The target is a peptidase M15C domain-containing protein.

Target sequence: MKLSEKRALFTQLLAQLILWAGTQDRVSVALDQVKRTQAEADANAKSGAGIRNSLHLLGLAGDLILYKDGKYMDKSEDYKFLGDYWKSLHPLCRWGGDFKSRPDGNHFSLEHEGVQ

Starting nanobody, numbered sequentially along the chain: QVQLQESGGGLVQAGGSLRLSCAVSGSDFEDYNMGWYRQAPGKQREFVASINTEGRLVYRDSVKGRFTISRDNAKNTVYLQMNSLKPEDTAVYYCNALRIDTSLGRIVGNYWGQGTQVTVSS

The predicted pose of the binder on its target:
Amino acid sequence: MKLSEKRALFTQLLAQLILWAGTQDRVSVALDQVKRTQAEADANAKSGAGIRNSLHLLGLAGDLILYKDGKYMDKSEDYKFLGDYWKSLHPLCRWGGDFKSRPDGNHFSLEHEGVQ
Amino acid sequence: QVQLQESGGGLVQAGGSLRLSCAVSGSDFEDYNMGWYRQAPGKQREFVASINTEGRLVYRDSVKGRFTISRDNAKNTVYLQMNSLKPEDTAVYYCNALRIDTSLGRIVGNYWGQGTQVTVSS
């Protein structure tokens, strides 16, 4: 699959996840960061806030903000139901809450060339 | 063209059981992520359960342990076994089929059935 095709697939799957979240009682989601600039990735790598070669650079990752009853949810475990559905959509779907060294429950991506 | 037909709805007392079926016409059933949704009057349509092409299951939290989704690829049918039914499970239940073409990088099919009424009396 070409990168352009994978970016289009990611966009459609993220849209499906967002719409699916709306079928959950008293839940809403908002987009956080999707595509990231190289400068942001470099700064995040220096501070330890992220990795320099993030899939956000390729448009293959996106972050969601979860609200339950209007309350912001800030723990990776709170996002597990979104992660479980995301992983059910496609074999390449990866949920950041599964990451061993840097769990990140608000992160949703398509694996690309071994990067999650 | 894919067509979905639900059956097995009806009236049941609380604590009872029903088994819903969704027959899927057309080819390539094994390539579809199958799901059940429900909608009560005046409410938004809500997710109930799904089973993907590899058998991965997802359930709405309020039905875990009570409902079981399954599929029979030889019969082109998806099922929802509903046990320990409660009045709040009352809704029209819809079958959904979602196909993603990984070579084209797009959703190529998203089909819905006509629905079957489930009514749980107290």
């Amino acid at each position: 699959m070409k990168l352009s095709e994978k970016r289009a697939l990611f966009t459609q799957l993220l849209a499906q996840l967002i719409l699916w979240a709306g079928t959950q009682d008293r839940v809403s989601v908002a987009l956080d960061q999707v595509k990231r600039t190289q400068a942001e990735a470099d700064a995040n790598a220096k501070s330890g806030a992220g990795i320099r070669n993030s899939l956000h650079l390729l448009g293959l990752a996106g972050d969601l903000i979860l609200y339950k009853d209007g309350k912001y949810m800030d723990k990776s475990e709170d996002y597990k139901f979104l992660g479980d559905y995301w992983k059910s959509l496609h074999p390449l779907c990866r949920w950041g809450g599964d990451f061993k060294s840097r769990p990140d429950g608000n992160h949703f991506s398509l694996e690309h060339e071994g990067v999650q | 063209q894919v067509q979905l037909q639900e059956s097995g709805g009806g009236l049941v007392q609380a604590g009872g059981s029903l088994r819903l079926s969704c027959a899927v016409s057309g080819s390539d059933f094994e390539d579809y992520n199958m799901g059940w949704y429900r909608q009560a009057p005046g409410k938004q349509r809500e997710f109930v359960a799904s089973i993907n092409t590899e058998g991965r299951l997802v359930y709405r939290d309020s039905v875990k342990g009570r409902f079981t989704i399954s599929r029979d690829n030889a019969k082109n049918t998806v099922y929802l076994q509903m046990n320990s039914l409660k009045p709040e499970d009352t809704a029209v239940y819809y079958c959904n089929a979602l196909r993603i073409d990984t070579s084209l990088g797009r959703i190529v099919g998203n089909y819905w059935g006509q629905g079957t009424q489930v009514t749980v009396s107290s």

All structures and outcomes here were computed, and none has been confirmed by experiment.

The first candidate was V58S, in the binder's CDR2, where Val58 lay in light contact with the target's Trp20, Asp84, Tyr85 and Ser88. The swap appeared highly detrimental to predicted binding. The complex could no longer be modelled with confidence. Valine probably sheltered the two aromatic rings, a job that a small, polar serine would do poorly.

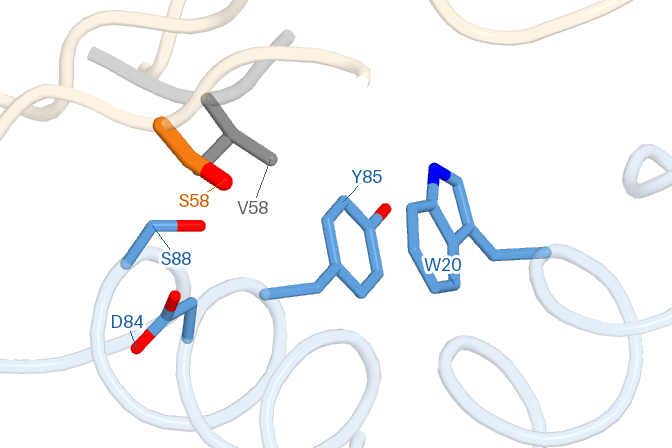
V58S beside target Trp20, Asp84, Tyr85 and Ser88, with the old side chain in gray, the new one in orange and the target's residues in blue. Dashes in these pictures mark polar contacts in a single prediction; the discussion ignores those that don't recur across predictions.

Next came N52K and R56Y, also in CDR2. Asn52 hydrogen-bonded to the backbone of target Ser88, while Arg56 formed a salt bridge with target Asp84 and rested against Lys87 and Ser88. With both swaps, predicted binding went down steeply. No reliable binding arrangement emerged. Losing either polar interaction could have hurt, and the pair left that unresolved.

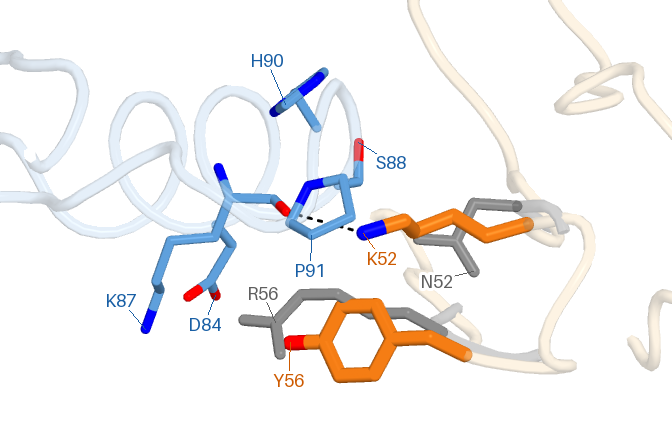
N52K and R56Y near target Asp84, Lys87, Ser88, His90 and Pro91.

R99E reversed the charge of a CDR3 residue that had no consistent contact with the target. In the model this was an improvement, and it became the running best. Glu99 made no lasting contact either, but binder Asn33 gained a hydrogen bond to the backbone of target Ser88, and binder Ile100 settled against target Leu89. The benefit was presumably indirect, perhaps through the loop's shape or overall charge.

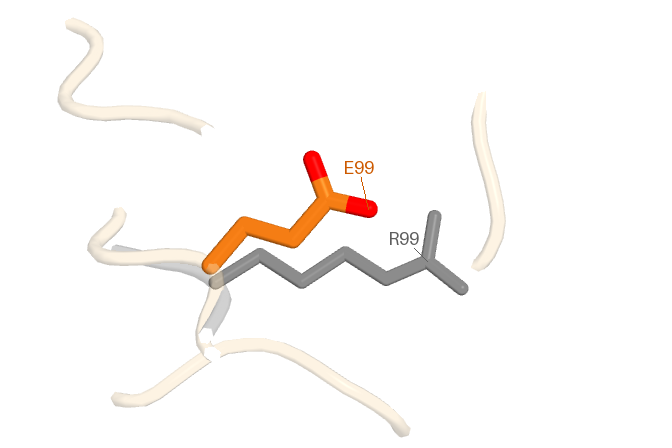
R99E, with no target residue near enough to be drawn.

On that background, a candidate combined E30P in CDR1, N52S in CDR2, and I107L and V108L in CDR3. Glu30 and Val108 had no regular partners. Asn52 bonded to the backbone of target Ser88, and Ile107 lay against target Gln12 and Leu13, with a backbone hydrogen bond to Gln12. Modelled in complex, this variant was seemingly a stronger binder, and all four swaps were carried forward.

Pro30 stayed clear of the target, while Ser52 and Leu107 still touched Ser88 and Gln12, respectively, without the hydrogen bonds. Leu108 now reached target Gln12 and Leu13, and binder Glu54 met target Pro91. The longer reach of leucine at 108 may have helped cover that helix, although no swap was tested alone.

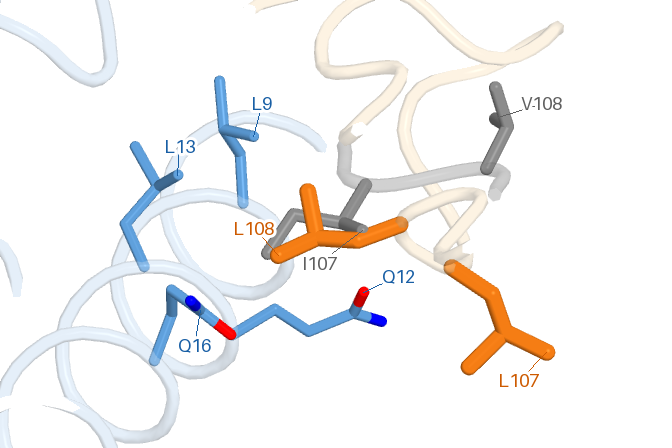
I107L and V108L along target Leu9, Gln12, Leu13 and Gln16, with the old binder laid onto the new pose.

S50D and L108M followed. Ser50 in CDR2 only grazed target Tyr85, whereas Leu108 was packed against target Gln12 and Leu13. The variant's predicted affinity decreased sharply, and its placement on the target became uncertain. Burying a carboxylate beside an aromatic ring could be costly, though the more flexible methionine may also have contributed.

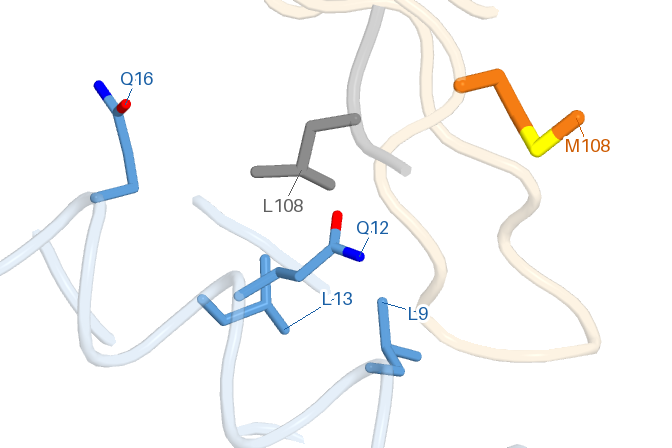
L108M near target Leu9, Gln12, Leu13 and Gln16, laid onto the earlier design's pose.

Another candidate carried S50W, S52Q, V58H and I100V. In CDR2, Ser50 skimmed target Tyr85, Ser52 touched Ser88 and Val58 leaned on Tyr85; in CDR3, Ile100 lay against target Leu89 and His90. The combination appeared very damaging to modelled binding and yielded no trustworthy complex. Three larger side chains may have crowded CDR2 against the target while valine withdrew some packing from CDR3.

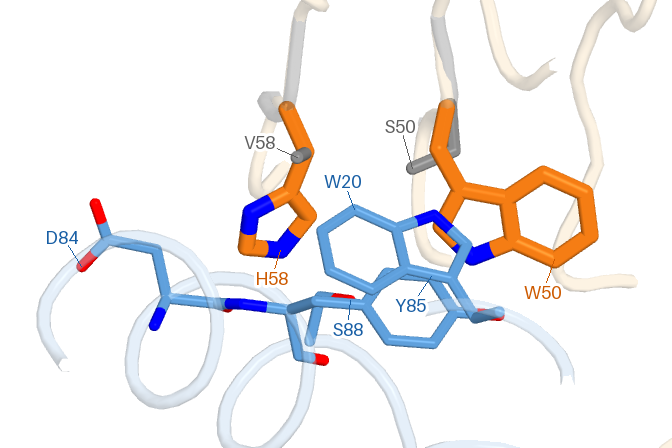
V58H and S50W near target Trp20, Asp84, Tyr85 and Ser88, laid onto the earlier design's pose.

R56S, I100F, R106K and L107I were then tried together. Arg56, by now without its salt bridge, rested on target Ser88 and the like-charged Lys87. Ile100 contacted target Leu89 and His90, and Arg106 and Leu107 met target Gln12, the arginine only faintly. With these swaps, expected binding fell a long way, and the model found no convincing fit. Serine gave up arginine's reach, and a rigid phenyl ring may not have suited isoleucine's niche, but neither cause was isolated.

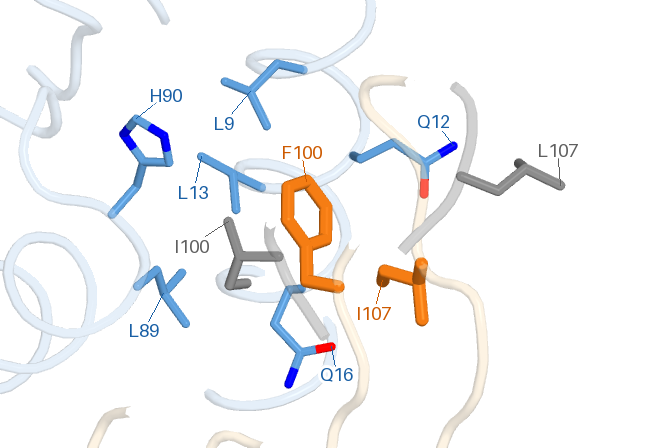
I100F and L107I among target Leu9, Gln12, Leu13, Gln16, Leu89 and His90.

S52N restored the original CDR2 residue, and L107M accompanied it in CDR3. Ser52 had been touching target Ser88, and Leu107 target Gln12. The computed result was an improvement, making this the running best. Asn52 recovered its hydrogen bond to the Ser88 backbone and Met107 bonded to Gln12 through its own backbone, although binder Glu54 lost touch with target Pro91. The recovered bonds plausibly outweighed that loss. Since the bond at 107 used the main chain, methionine could have favored it only indirectly.

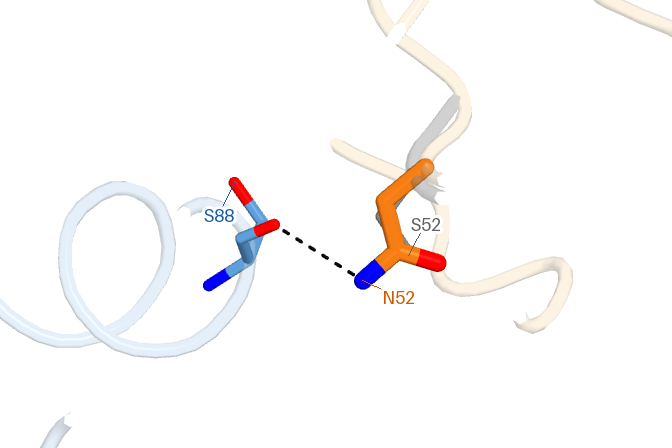
S52N next to target Ser88.

The next candidate paired N33W in CDR1 with L104W, M107N and N110S in CDR3. Asn33 now hydrogen-bonded to the backbone of target Leu89, Leu104 brushed target Glu5, Met107 had its backbone bond to target Gln12, and Asn110 had no steady partner. This variant was predicted to be a much weaker binder, with no dependable pose. A bulky indole replacing the small amide at 33 was one plausible cause among several.

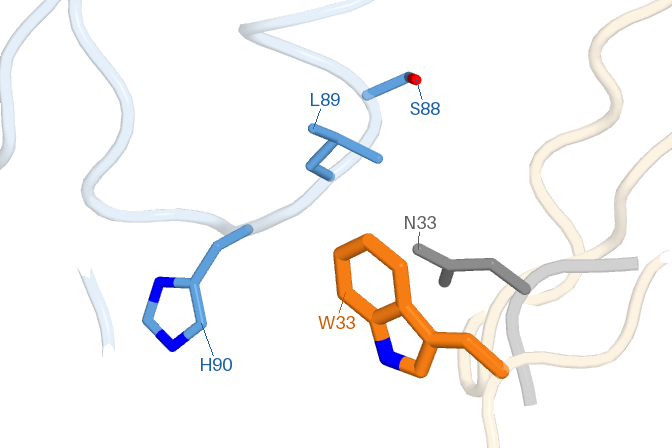
N33W beside target Ser88, Leu89 and His90.

N52L, L98I, I100V and G105N each altered a contacting residue. Asn52 bonded to the backbone of target Ser88. In CDR3, Leu98 sat against target Gln16, Ile100 against Leu13, and the backbone of Gly105 bonded to Gln12. Predicted affinity decreased greatly, and the binder could not be placed reliably. Leucine cannot supply asparagine's side-chain hydrogen bond, and replacing glycine can restrict a turn, so either may have mattered, as may the altered packing at 98 and 100.

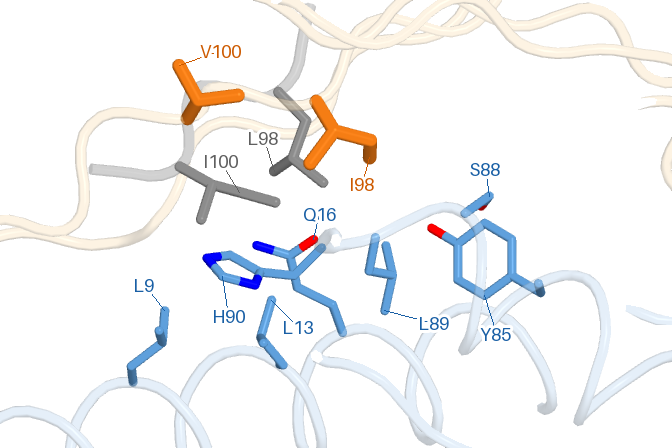
L98I and I100V near target Leu9, Leu13, Gln16, Tyr85, Leu89 and His90.

N33A, on its own, removed the CDR1 amide that bonded to the backbone of target Leu89. It appeared strongly detrimental to computed binding. Ala33 made no persistent contact. This single swap suggested that the hydrogen bond was an important anchor, which makes chemical sense: backbone carbonyls at the end of a helix are often free to accept a donor such as asparagine.

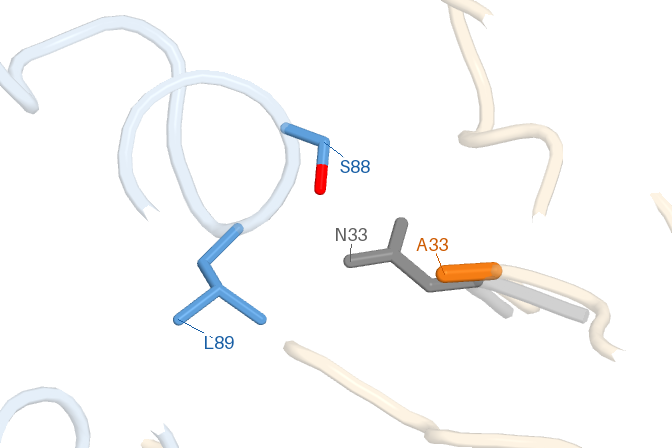
N33A beside target Ser88 and Leu89.

S103T and N110S were both in CDR3, where Ser103 just reached target Glu5 and Asn110 had no regular contact. With these swaps, predicted binding stayed about the same, and the running best was kept. Neither new residue engaged the target consistently, so both positions were probably peripheral enough to accept another small polar group.

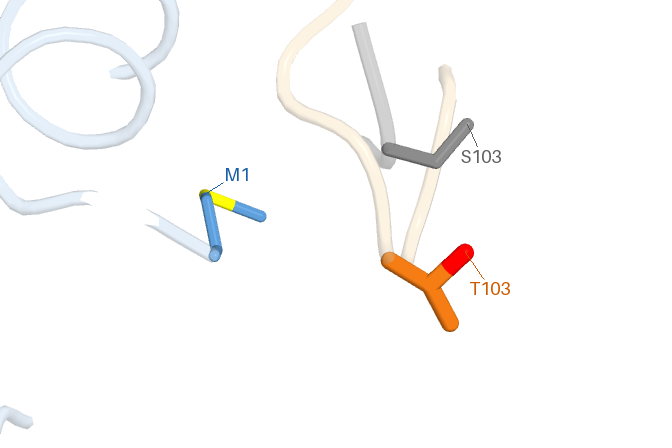
S103T with target Met1 nearby.

N33Y came with S50P. Asn33 held the backbone of target Leu89, and Ser50 lightly touched target Tyr85 and Ser88. The prediction was a major setback, with no well-defined complex. Tyrosine probably could not reproduce the short amide's bond, in keeping with the other swaps at 33, and proline may also have distorted the strand leading into CDR2.

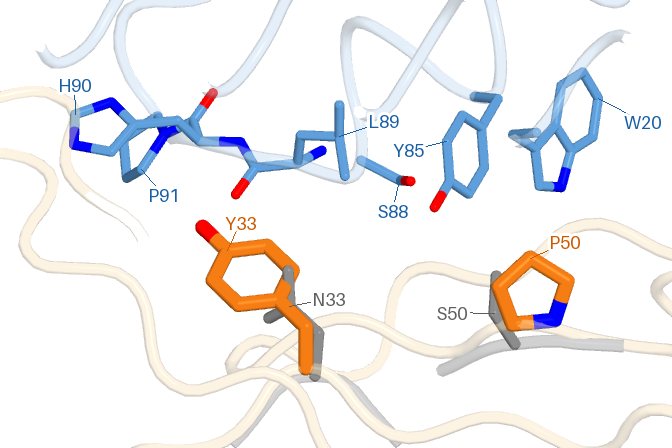
N33Y and S50P near target Trp20, Tyr85, Ser88, Leu89 and His90, laid onto the earlier design's pose.

V58A and M107K came next. Val58 made its glancing contacts with target Trp20, Asp84, Tyr85 and Ser88, and Met107 made its backbone bond to target Gln12. As modelled, the variant was a far weaker binder. Ala58 had no lasting contact, Lys107 only grazed Gln12, and the binder's framework residue Phe47 lost its main-chain hydrogen bond with target Thr23. Alanine may have been too small to support this side of the interface, though lysine could share the blame.

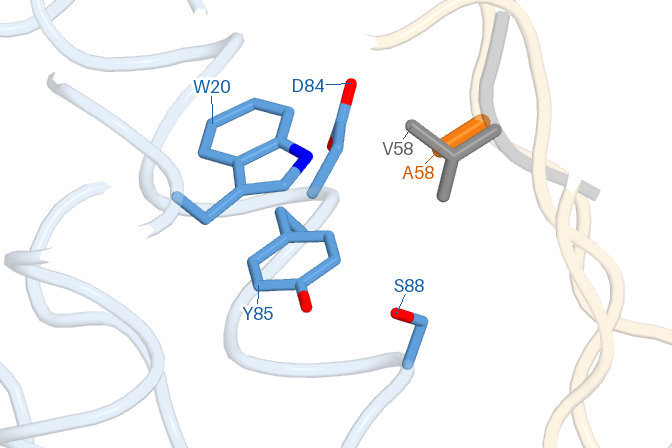
V58A facing target Trp20, Asp84, Tyr85 and Ser88.

S103E put a negative charge in CDR3, where serine had only a passing contact with target Glu5. The variant's predicted affinity increased, and it became the running best. Glu103 had no stable contact with the target, but binder Ile100 gained packing against target His90. A shift in the loop may have been responsible, as the glutamate's own contacts offered no explanation.

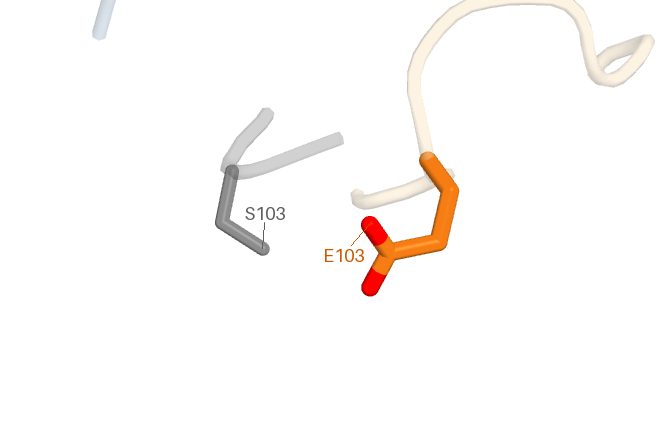
S103E, with the old binder laid onto the new pose and no target residue close enough to be drawn.

T102E introduced another glutamate next door, replacing a threonine that by then had no consistent target contact. It appeared severely detrimental to predicted binding. Glu102 did reach target His90, but binder Leu104 left target Glu5, and the backbones of binder Arg106 and Leu108 lost their hydrogen bonds to target Gln12. The new contact seemed to come at the price of pulling CDR3 off that helix.

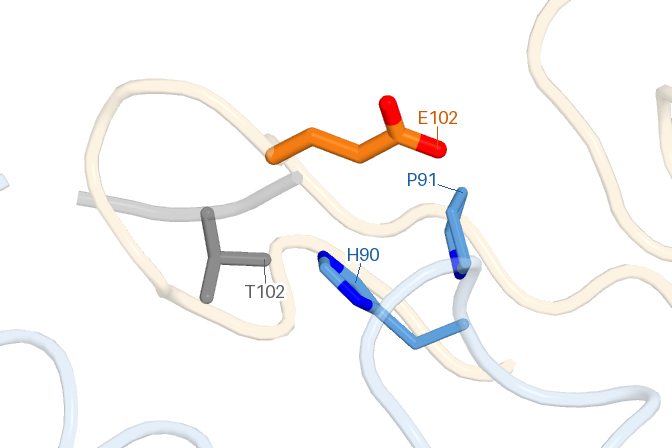
T102E near target His90 and Pro91, with the old binder laid onto the new pose.

R106V changed a CDR3 residue whose backbone hydrogen-bonded to target Gln12. With this swap, modelled binding went down, though less drastically. Val106 merely brushed target Leu9, the hydrogen bond was gone, and binder Leu104 no longer lay against target Glu5. A beta-branched side chain may have disfavored the backbone shape that those contacts needed.

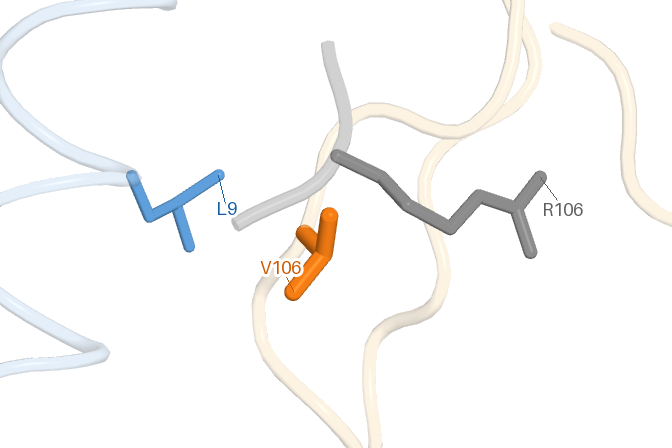
R106V beside target Leu9, with the old binder laid onto the new pose.

V58K placed a long, charged side chain where valine lightly touched target Trp20, Asp84, Tyr85 and Ser88. The computed outcome was a large setback, and no credible complex formed in the model. Nearby Asp84 apparently could not compensate for putting a charge into this partly aromatic patch. Together with the serine, alanine and histidine variants, this suggested a preference for a compact hydrophobic residue large enough to fill the space.

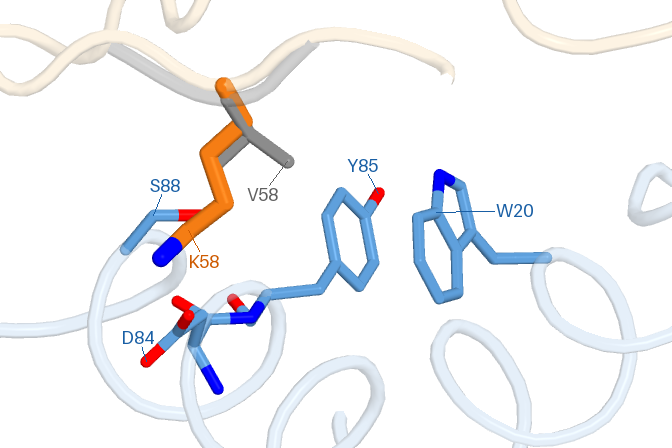
V58K near target Trp20, Asp84, Tyr85 and Ser88, laid onto the earlier design's pose.

The best design overall was the S103E candidate, which differed from the start by E30P, R99E, S103E, I107M and V108L. It was predicted to bind far better than the starting nanobody, with a confidently modelled interface.

Final sequence: QVQLQESGGGLVQAGGSLRLSCAVSGSDFPDYNMGWYRQAPGKQREFVASINTEGRLVYRDSVKGRFTISRDNAKNTVYLQMNSLKPEDTAVYYCNALEIDTELGRMLGNYWGQGTQVTVSS

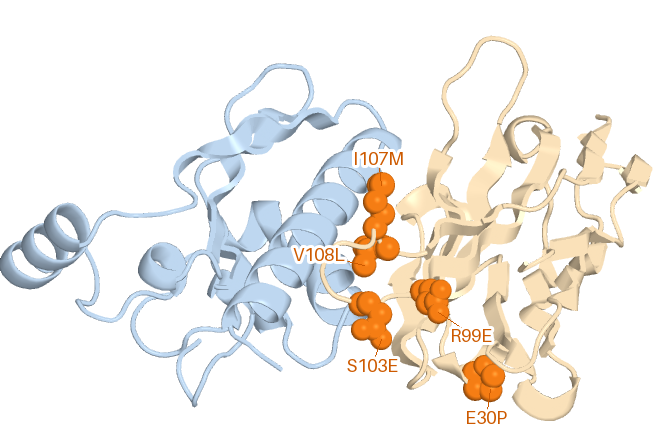
The final complex, with the target in pale blue, the binder in pale orange and the side chains that differ from the start as orange spheres.

For this target, the predictions favor short amides at binder positions 33 and 52, where asparagines bond to the backbone of target Leu89 and Ser88. The evidence is firmest at 33, since serine at 52 was tolerated in one combination. They also favor valine at 58, despite its light contacts, beside target Trp20 and Tyr85. Arg56 and the small Ser50 seem worth keeping, although neither was changed alone. The binder's framework contributes too, through residues that were never varied: Phe47 covers target Trp20, and Tyr37, Phe47 and Arg60 engage target Thr23.

In CDR3, the models favor aliphatic side chains along the target's helix, with Leu98 on Gln16, Ile100 on Leu13 and His90, Leu104 on Glu5 and Leu108 on Gln12. The loop's shape should let the backbones of binder Arg106 and Leu108 bond to target Gln12. Glutamate suits binder positions 99 and 103, which make no steady contact. The predictions argue against glutamate at 102, valine at 106, small or charged replacements at 58, and losing the amide at 33.